The target is a sugar tyrosine-protein kinase from Citrobacter amalonaticus, possibly just one domain of it.

Target sequence: MVYRLYAEVRNEAQEKVAYFQSLYNKNDFSNMYANGTNDFQKITSKEDFFMLMRKKKEILGDFIKSDLISSNVINANVVVLTYRSTYTHYSLVEEFTLMRKDDSDKLRLGTYFIDDGGKRGKVIKL

Starting nanobody, numbered sequentially along the chain: QVQLQESGGGLVQAGGSLRLSCAASGSTFNIYFMGWYRQAPGKEREFVAGIYVNGLPLYADSVKGRFTISRDNDTVYLQMNSLKPEDTAVYYCAARVLLGNFLNIAATYWGQGTQVTVSS

Here is the predicted structure of the unmutated complex.
Amino acid sequence: MVYRLYAEVRNEAQEKVAYFQSLYNKNDFSNMYANGTNDFQKITSKEDFFMLMRKKKEILGDFIKSDLISSNVINANVVVLTYRSTYTHYSLVEEFTLMRKDDSDKLRLGTYFIDDGGKRGKVIKL
Amino acid sequence: QVQLQESGGGLVQAGGSLRLSCAASGSTFNIYFMGWYRQAPGKEREFVAGIYVNGLPLYADSVKGRFTISRDNDTVYLQMNSLKPEDTAVYYCAARVLLGNFLNIAATYWGQGTQVTVSS
């Protein structure tokens, strides 16, 4: 009997986030958006996503590095990753939710948030 | 700025049902996600079920098919059927709130928790 392990989906989610950060640095927002889930794209128009990414680049600068704070496999198809991310101008906490329809599908971006800077998510200007 | 009030916990025999409620109050217009986490003694807090503002539900594998999340305005309900002793925990409501317009800044607010005890 062959099953996809939670460890595999957790690793796949981390690779997808790394891919998104490389696209962000290249200003390839179109491919970032194309890798959003159907529900993500219904909630966020392409124009609104591009505006968010342009503002993010203007305020934070380029992505430099990140440290994984937590990875939470909700189920075999949904992984929540929380990072301490360093950008040109800020260090902050980001949360990515990666989702897929089933184990034959690819993980895509379901939600993206910057933490508000509470106890563990302090926003640090560099 | 968001207060969460849980209710509906209690003692139930295995195979029974409970319905948890979580009412949000305060600055609720930017709530993006509401859900339930649980924590049993000696264990880490774990996600149970939640619902996005667009109605998309999420379930942990351990509760799929037994629990149903639903939302009516700023109140979230968790219908828990076919309860098992391993469902015994304190259940915490959580709300995810968007704070900023530019950068998708979000905060998480927590309830005080409600005890669910399932006897065998």

None of these binders was made or tested, so every structure and outcome here is computed, not measured.

Q: Does F33I raise, lower or preserve predicted binding relative to the starting nanobody?

A: It raises it, and this mutant becomes the template, the design that further swaps build on. Neither side chain at this CDR1 position touches the target steadily, so any effect is probably indirect. Elsewhere, binder Asn54 gains a hydrogen bond to target Asp39, and binder Arg96 settles against target Phe113.

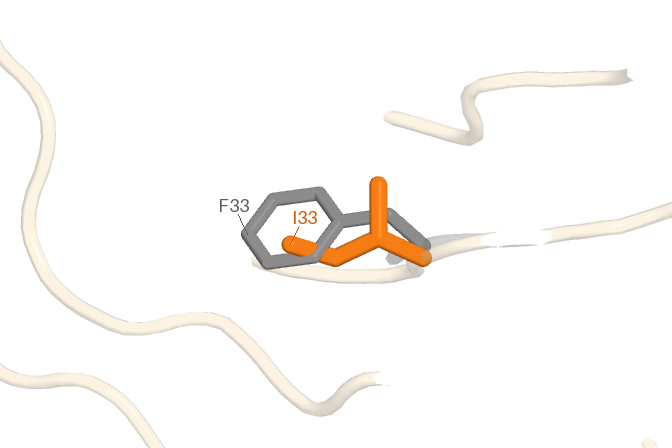
F33I, with no target residue near enough to draw; close-ups show old side chains in gray, new ones in orange and target residues in blue. In every panel, a dashed line is a polar contact in that particular model; a bond that most other predictions lack is treated as absent in the text.

Q: Would trading the template for the L103Y mutant improve predicted binding?

A: No, it's a large setback, and the template stays. In CDR3, Leu103 rests against Lys56 and Ile59 on a target helix. With tyrosine, the nanobody has no reliable placement, perhaps because a broad, polar-tipped ring suits this spot poorly.

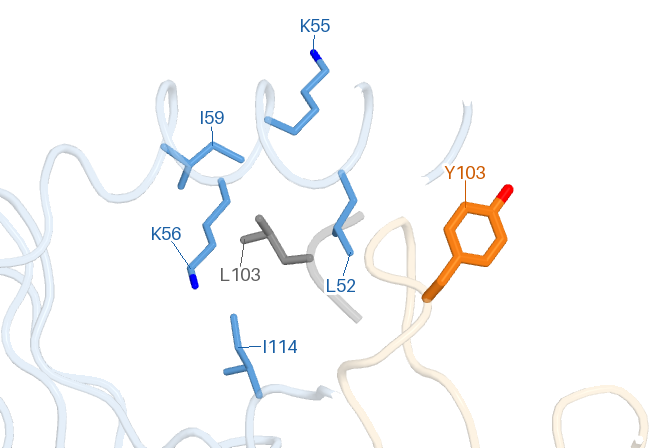
L103Y overlaid on the template's pose, near target Leu52, Lys55, Lys56, Ile59 and Ile114.

Q: How is the mutant with L58I and A107R expected to fare against the template?

A: It fares better, and both swaps carry forward. In CDR3, Arg107 keeps alanine's contact with target Asp116 and adds a salt bridge. In CDR2, Ile58 keeps leucine's contact with target Val78 but loses Ile74. Binder Val53 also reaches target Ile43, while binder Asp61 loses its hydrogen bond to the target's Ala76 backbone. The new charge pair is a plausible cause, though neither swap appears alone.

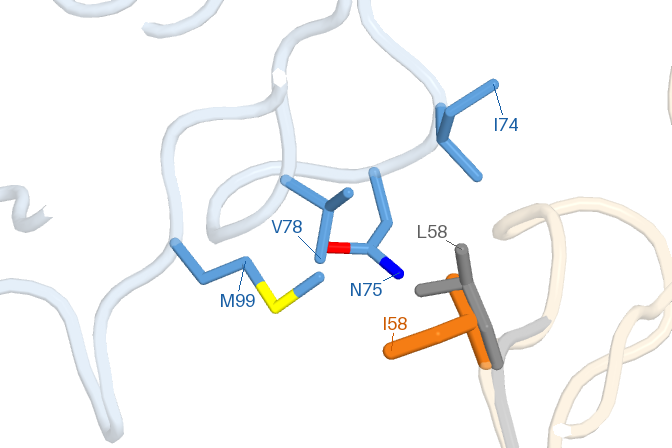
L58I beside target Ile74, Asn75, Val78 and Met99.

Q: Do R96V, L99K and L103V together make the binder stick better in the prediction?

A: No, they make binding far worse, and all are dropped. The template's CDR3 uses Arg96 to pair with target Glu95 and touch Phe113, Leu99 to contact Asp116, and Leu103 to meet the helix. The mutant finds no convincing position. Losing the charge pair or shortening the leucine could each hurt, but this mutant can't separate the causes.

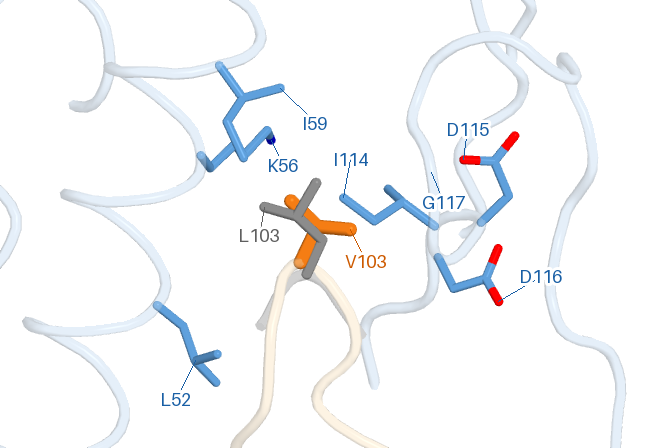
L103V with target Leu52, Lys56, Ile59 and Ile114 among the residues drawn.

Q: Will Y32R and R96K let the modelled binder engage the target more strongly?

A: Yes, more strongly, making this the new template. Lys96 preserves both the salt bridge to target Glu95 and the contact with Phe113. In CDR1, Arg32 still touches target Phe113 but gives up tyrosine's contacts with Ile43 and Thr111. Nothing new forms, so the contacts don't explain the gain.

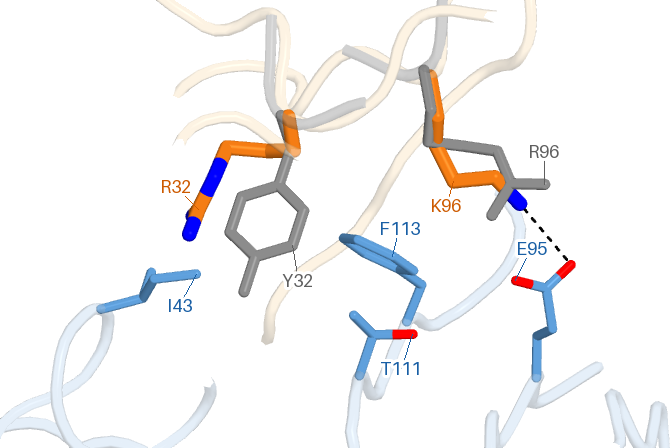
R96K and Y32R with target Ile43, Glu95, Thr111 and Phe113.

Q: Does L103V on its own raise, lower or preserve predicted binding?

A: It lowers it sharply, so leucine stays. Leu103 lies against target Lys55, Lys56 and Ile59, whereas valine only grazes these and nearby Leu52 and Ile114. Lysine stems offer greasy surface too, and valine seems too short to reach it well. Since tyrosine also fares badly, shape probably matters as much as size.

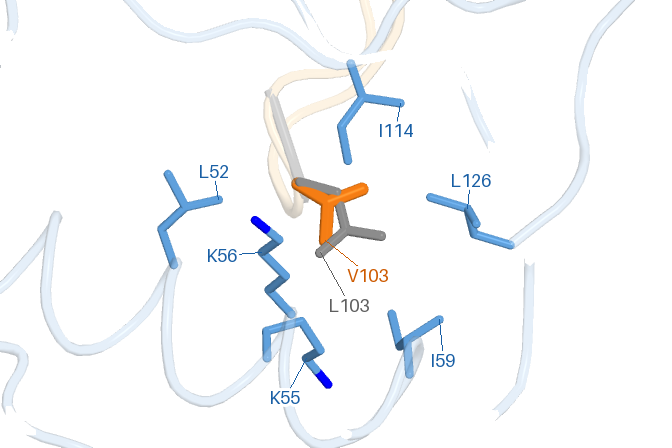
L103V among target Leu52, Lys55, Lys56, Ile59, Ile114 and Leu126.

Q: Would replacing the template with the I105P and R107E mutant improve computed binding?

A: No, it's a major setback, with no dependable pose, and neither swap is kept. In the template, Ile105 touches target Ile114 and Asp116, and Arg107 pairs with Asp116. Proline could distort a stretch of CDR3 that hydrogen-bonds to the target's backbone, while glutamate would face a like charge. Either might be enough.

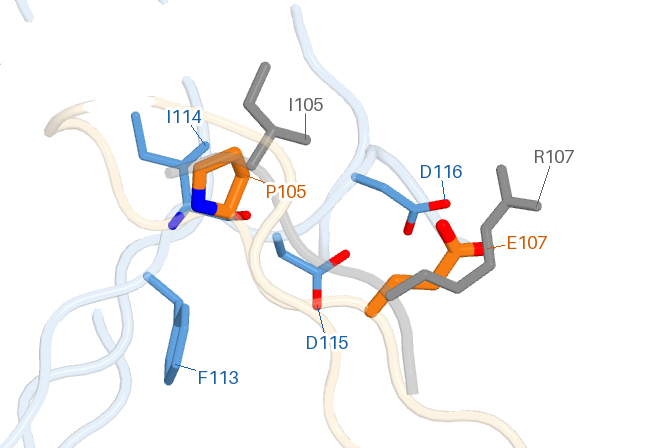
I105P and R107E overlaid on the template's pose, beside target Phe113, Ile114, Asp115 and Asp116.

Q: How does the mutant with Y52L and R107I fare in the prediction?

A: It fares far worse, leaving the template unchanged. Tyr52 in CDR2 normally lies against target Met99 and Thr111, and Arg107 pairs with target Asp116. The mutant can't be placed with confidence. Isoleucine cannot supply the salt bridge, but the smaller side chain at 52 is also a suspect.

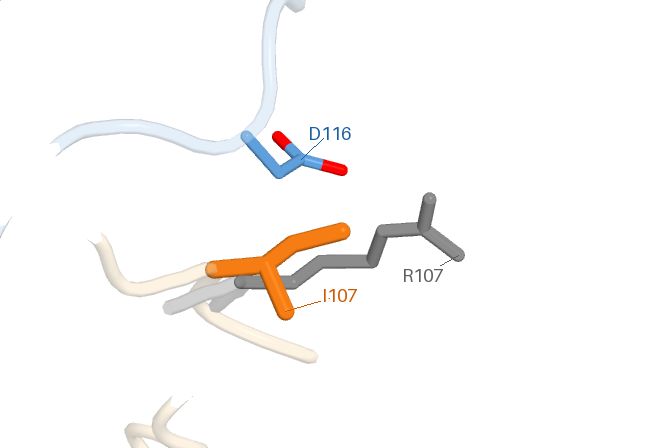
R107I overlaid on the template's pose, next to target Asp116.

Q: Are R32M and Y52N predicted to make the binder stick better?

A: No, binding stays roughly where it was, and so does the template. Met32 touches target Phe113 just as arginine does. Asn52 trades tyrosine's contacts with target Met99 and Thr111 for a hydrogen bond to Asp39, while binder Ile58 picks up Met99. Neither the charge at 32 nor the ring at 52 looks essential.

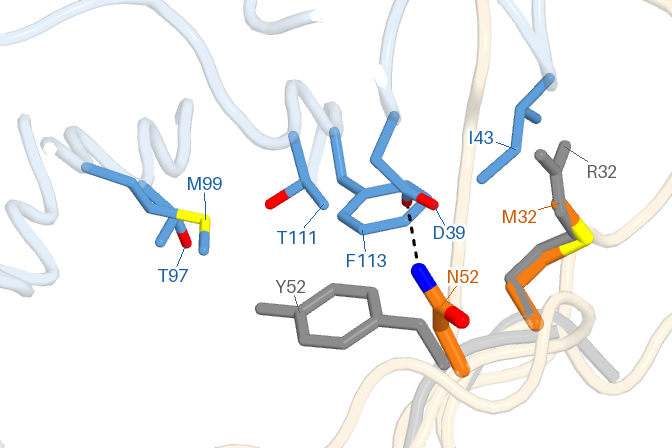
Y52N and R32M with target Asp39, Ile43, Thr97, Met99, Thr111 and Phe113.

Q: Will K96V let the binder engage the target more strongly in the model?

A: No, far less strongly, and Lys96 stays. Lysine pairs with target Glu95 and leans on Phe113, while the valine mutant has no trustworthy pose. This lone swap suggests the position needs length and positive charge, which arginine and lysine both offer.

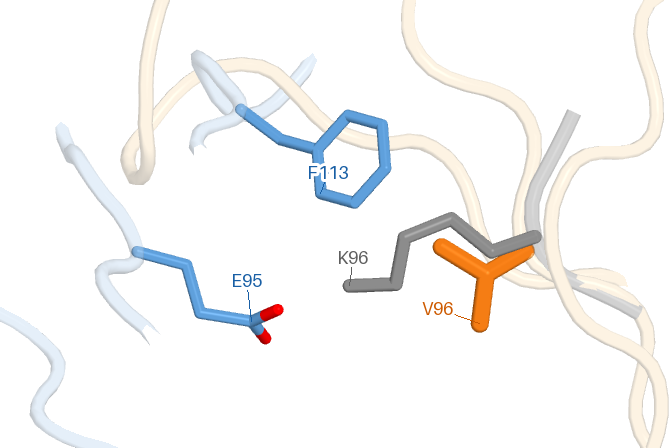
K96V overlaid on the template's pose, near target Glu95 and Phe113.

Q: Do Y52L, N54S and I105L together raise, lower or preserve predicted binding?

A: They raise it, and all join the template. Binder Leu52 keeps target Thr111 but loses Met99, Ser54 keeps the hydrogen bond to target Asp39 but loses Ile43, and Leu105 retains target Ile114 and Asp116.

The gains appear elsewhere in CDR3: binder Phe102 leaves target Lys55 and meets Tyr90 and Val123, and binder Leu103 reaches the target's Leu52. Better seating of this hydrophobic pair may explain the result, though no single swap can claim it. Y52L is evidently tolerable here, which points toward R107I as the trouble in their earlier pairing.

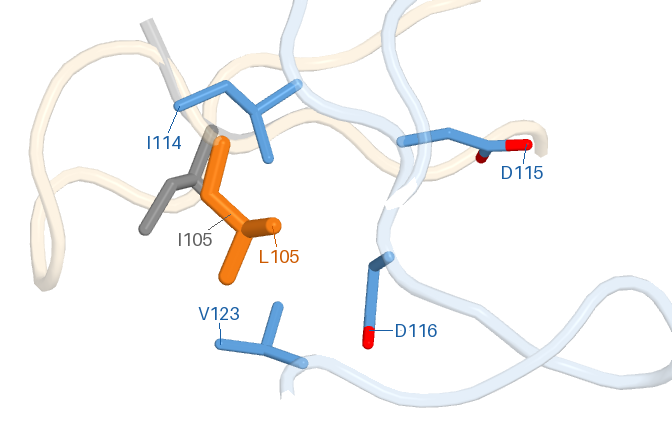
I105L beside target Ile114, Asp115, Asp116 and Val123.

Q: Would moving to the R32I and L105K mutant improve predicted binding?

A: No, it's a large setback, and both are discarded. Ile32 still meets target Phe113, but Lys105 keeps only Ile114, losing leucine's contact with Asp116 despite its complementary charge. Binder Ser54 moves against target Asp39, binder Leu52 loses Thr111, and binder Asp61 loses a backbone hydrogen bond with Ile74. Position 105 may prefer a hydrophobic side chain, although R32I could share the blame.

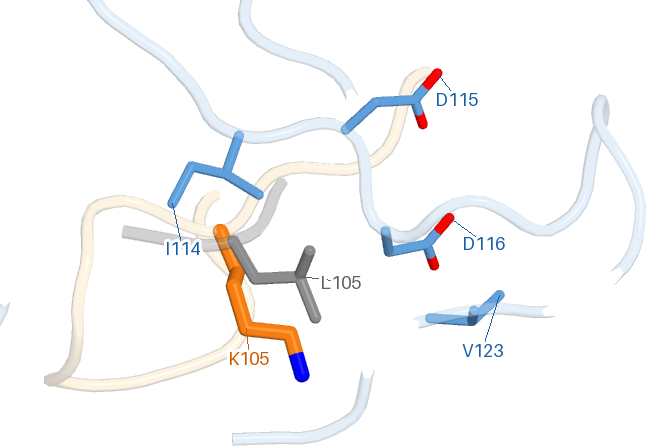
L105K beside target Ile114, Asp115, Asp116 and Val123.

Q: How is the mutant with L52M and Y59F expected to compare with the template?

A: It fares about equally and isn't adopted. Binder Met52 merely brushes target Asp39, Gly110 and Thr111, where leucine sits against Thr111. Phe59, also in CDR2, keeps the hydrogen bond to target Asn75. That bond uses the binder's backbone, which is probably why tyrosine's hydroxyl isn't missed.

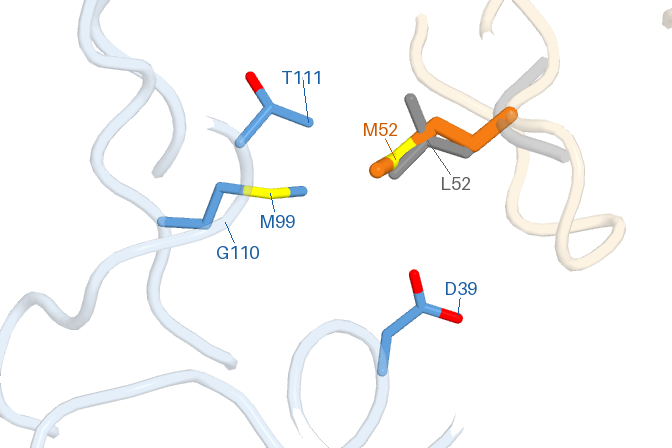
L52M near target Asp39, Met99, Gly110 and Thr111.

Q: Do N104S and A106G make the modelled binder stick better?

A: No, they make binding much worse, so both are left behind. In CDR3, Ser104 still touches target Tyr112 but loses asparagine's hydrogen bond to its backbone, plus contacts with target Leu52 and Phe113. Gly106 loses target Phe113 and the backbone bond with Asp116. Both retain backbone bonds with target Ile114.

Binder Phe102 also slips from target Tyr90 and Val123 back to Lys55, and binder Leu52 loses Thr111. Smaller side chains and glycine's flexibility may loosen the whole loop.

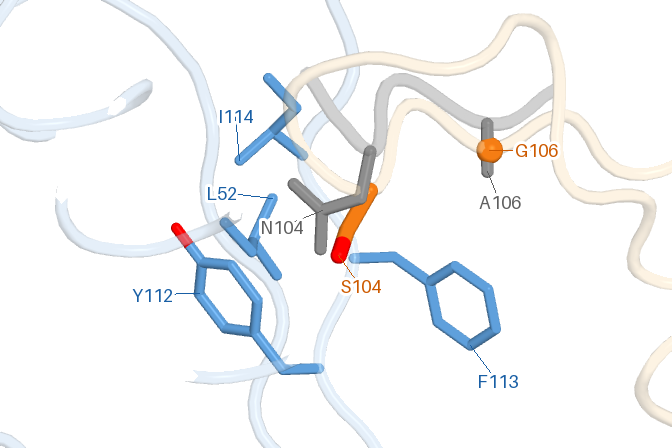
N104S and A106G with target Leu52, Tyr112, Phe113 and Ile114.

Q: Will L56H let the binder engage the target more strongly, going by the prediction?

A: No, about as strongly, and the template stands. In CDR2, His56 keeps leucine's contact with target Asp39, adds a hydrogen bond to it and reaches Met99. Binder Leu52 shifts from target Thr111 to Met99, and binder Ser54 nestles against Asp39 and Ile43. The extra bond may only repay the cost of pulling polar groups out of water.

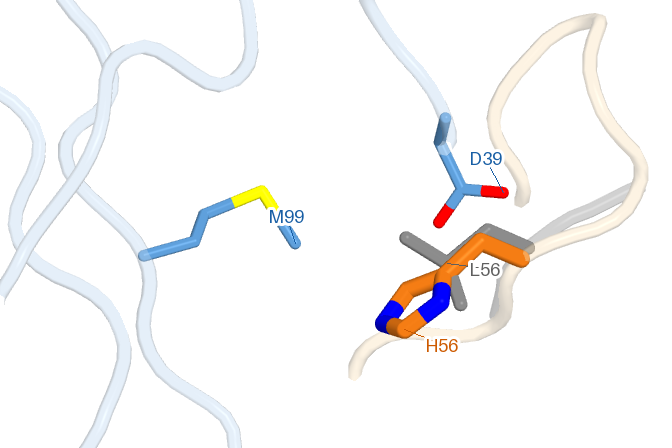
L56H beside target Asp39 and Met99.

Q: Do L103Y and N104M raise, lower or preserve computed binding?

A: They lower it, and neither is kept. Leu103 nests among target Leu52, Lys55, Lys56, Ile59, Leu60 and Ile114, of which tyrosine keeps only Leu52. Met104 gains contact with target Lys56 and Ile114 and keeps the Ile114 backbone bond, but loses Phe113 and the hydrogen bond to Tyr112. Binder Phe102 loses target Tyr90 and Val123. The extra greasy contact at 104 apparently can't cover these losses.

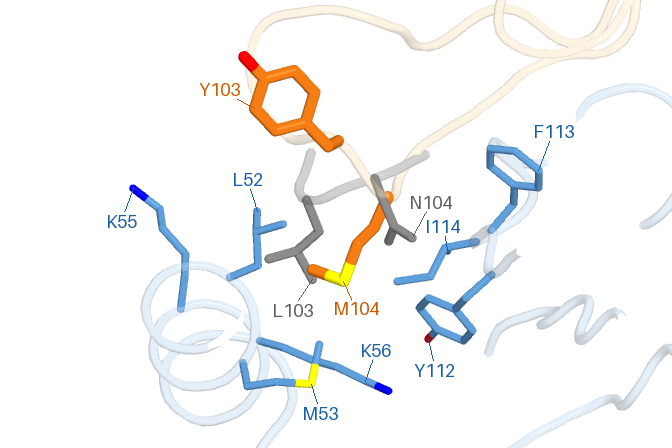
N104M and L103Y with target Leu52, Lys55, Lys56, Tyr112, Phe113 and Ile114 among the residues drawn.

Q: Would switching to the L52E, I58R and L98R mutant improve predicted binding?

A: No, it's a severe setback with no credible pose, and the template holds. Binder Leu52, Ile58 and Leu98 contact target Thr111, Val78 and Phe113, respectively. Each swap puts a charge against uncharged surface, which is likely costly, though their separate effects are unknown.

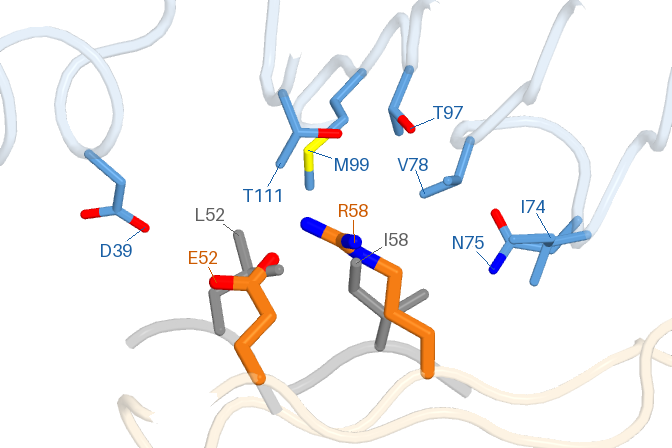
I58R and L52E with target Asp39, Ile74, Asn75, Val78, Thr97, Met99 and Thr111.

Q: How does the mutant with L52K, L103W and N104I fare in the prediction?

A: It fares far worse and is set aside. Binder Lys52 keeps target Thr111 and adds a salt bridge to Asp39 and a hydrogen bond to the Gly110 backbone. But Trp103 retains only target Lys55 and Ile59, Ile104 loses Phe113 and the Tyr112 hydrogen bond, and binder Phe102 loses target Ile59, Tyr90 and Val123. The disruption in CDR3 probably outweighs anything gained in CDR2.

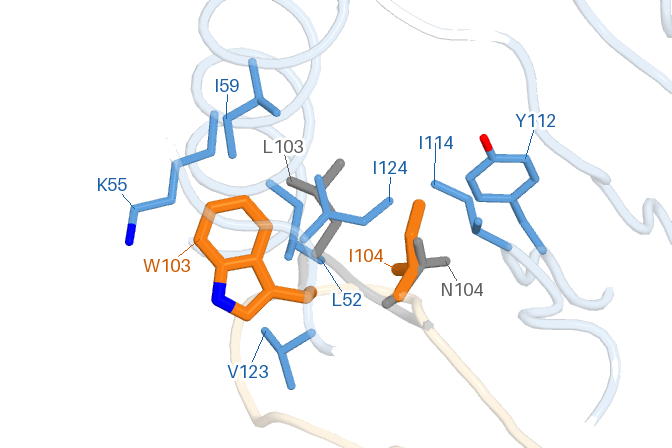
L103W and N104I with target Leu52, Lys55, Ile59, Tyr112, Ile114, Val123 and Ile124.

The best design overall carries Y32R, F33I, Y52L, N54S, L58I, R96K, I105L and A107R. It is predicted to bind far better than the starting nanobody, with a confidently modelled interface.

Final sequence: QVQLQESGGGLVQAGGSLRLSCAASGSTFNIRIMGWYRQAPGKEREFVAGILVSGLPIYADSVKGRFTISRDNDTVYLQMNSLKPEDTAVYYCAAKVLLGNFLNLARTYWGQGTQVTVSS

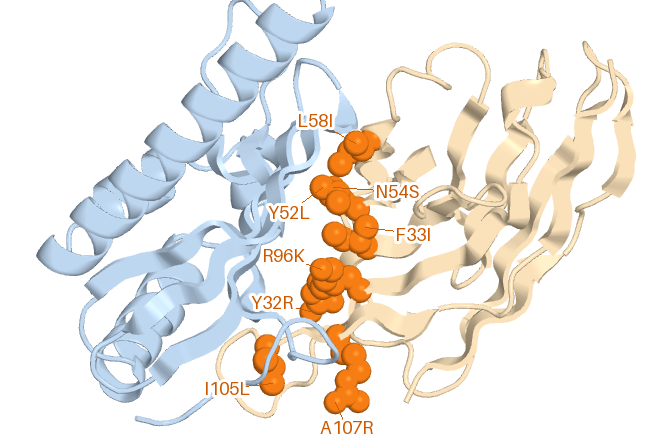
The final complex, with the target in pale blue, the binder in pale orange and side chains that differ from the start as orange spheres.

The predictions favor a binder whose CDR3 runs along target residues 112 to 116, with Asn104 and Ala106 making backbone hydrogen bonds and Leu105 supplying hydrophobic contact. Beside them, binder Phe102 and Leu103 cover the greasy patch around target Ile59 and Leu60. Leucine is the best fit tried at 103, and every mutant that replaces Asn104 does worse, though always alongside other swaps. Positive side chains are favored at binder 96, facing target Glu95, and probably at 107, facing Asp116. Binder positions 32, 33, 96, 98 and 106 gather around target Phe113.

CDR2 looks more forgiving. It accepts several uncharged side chains at 52, asparagine or serine at 54 for a hydrogen bond to target Asp39, and leucine or histidine at 56. Binder Phe47, Ile58, Tyr59 and Asp61 extend the interface along the target's Ile74 to Val78 stretch.

The predictions argue most directly against valine or aromatic rings at 103 and valine at 96. Combined swaps also warn against proline or lysine at 105, glycine at 106, glutamate or isoleucine at 107, and new charges at 52, 58 or 98.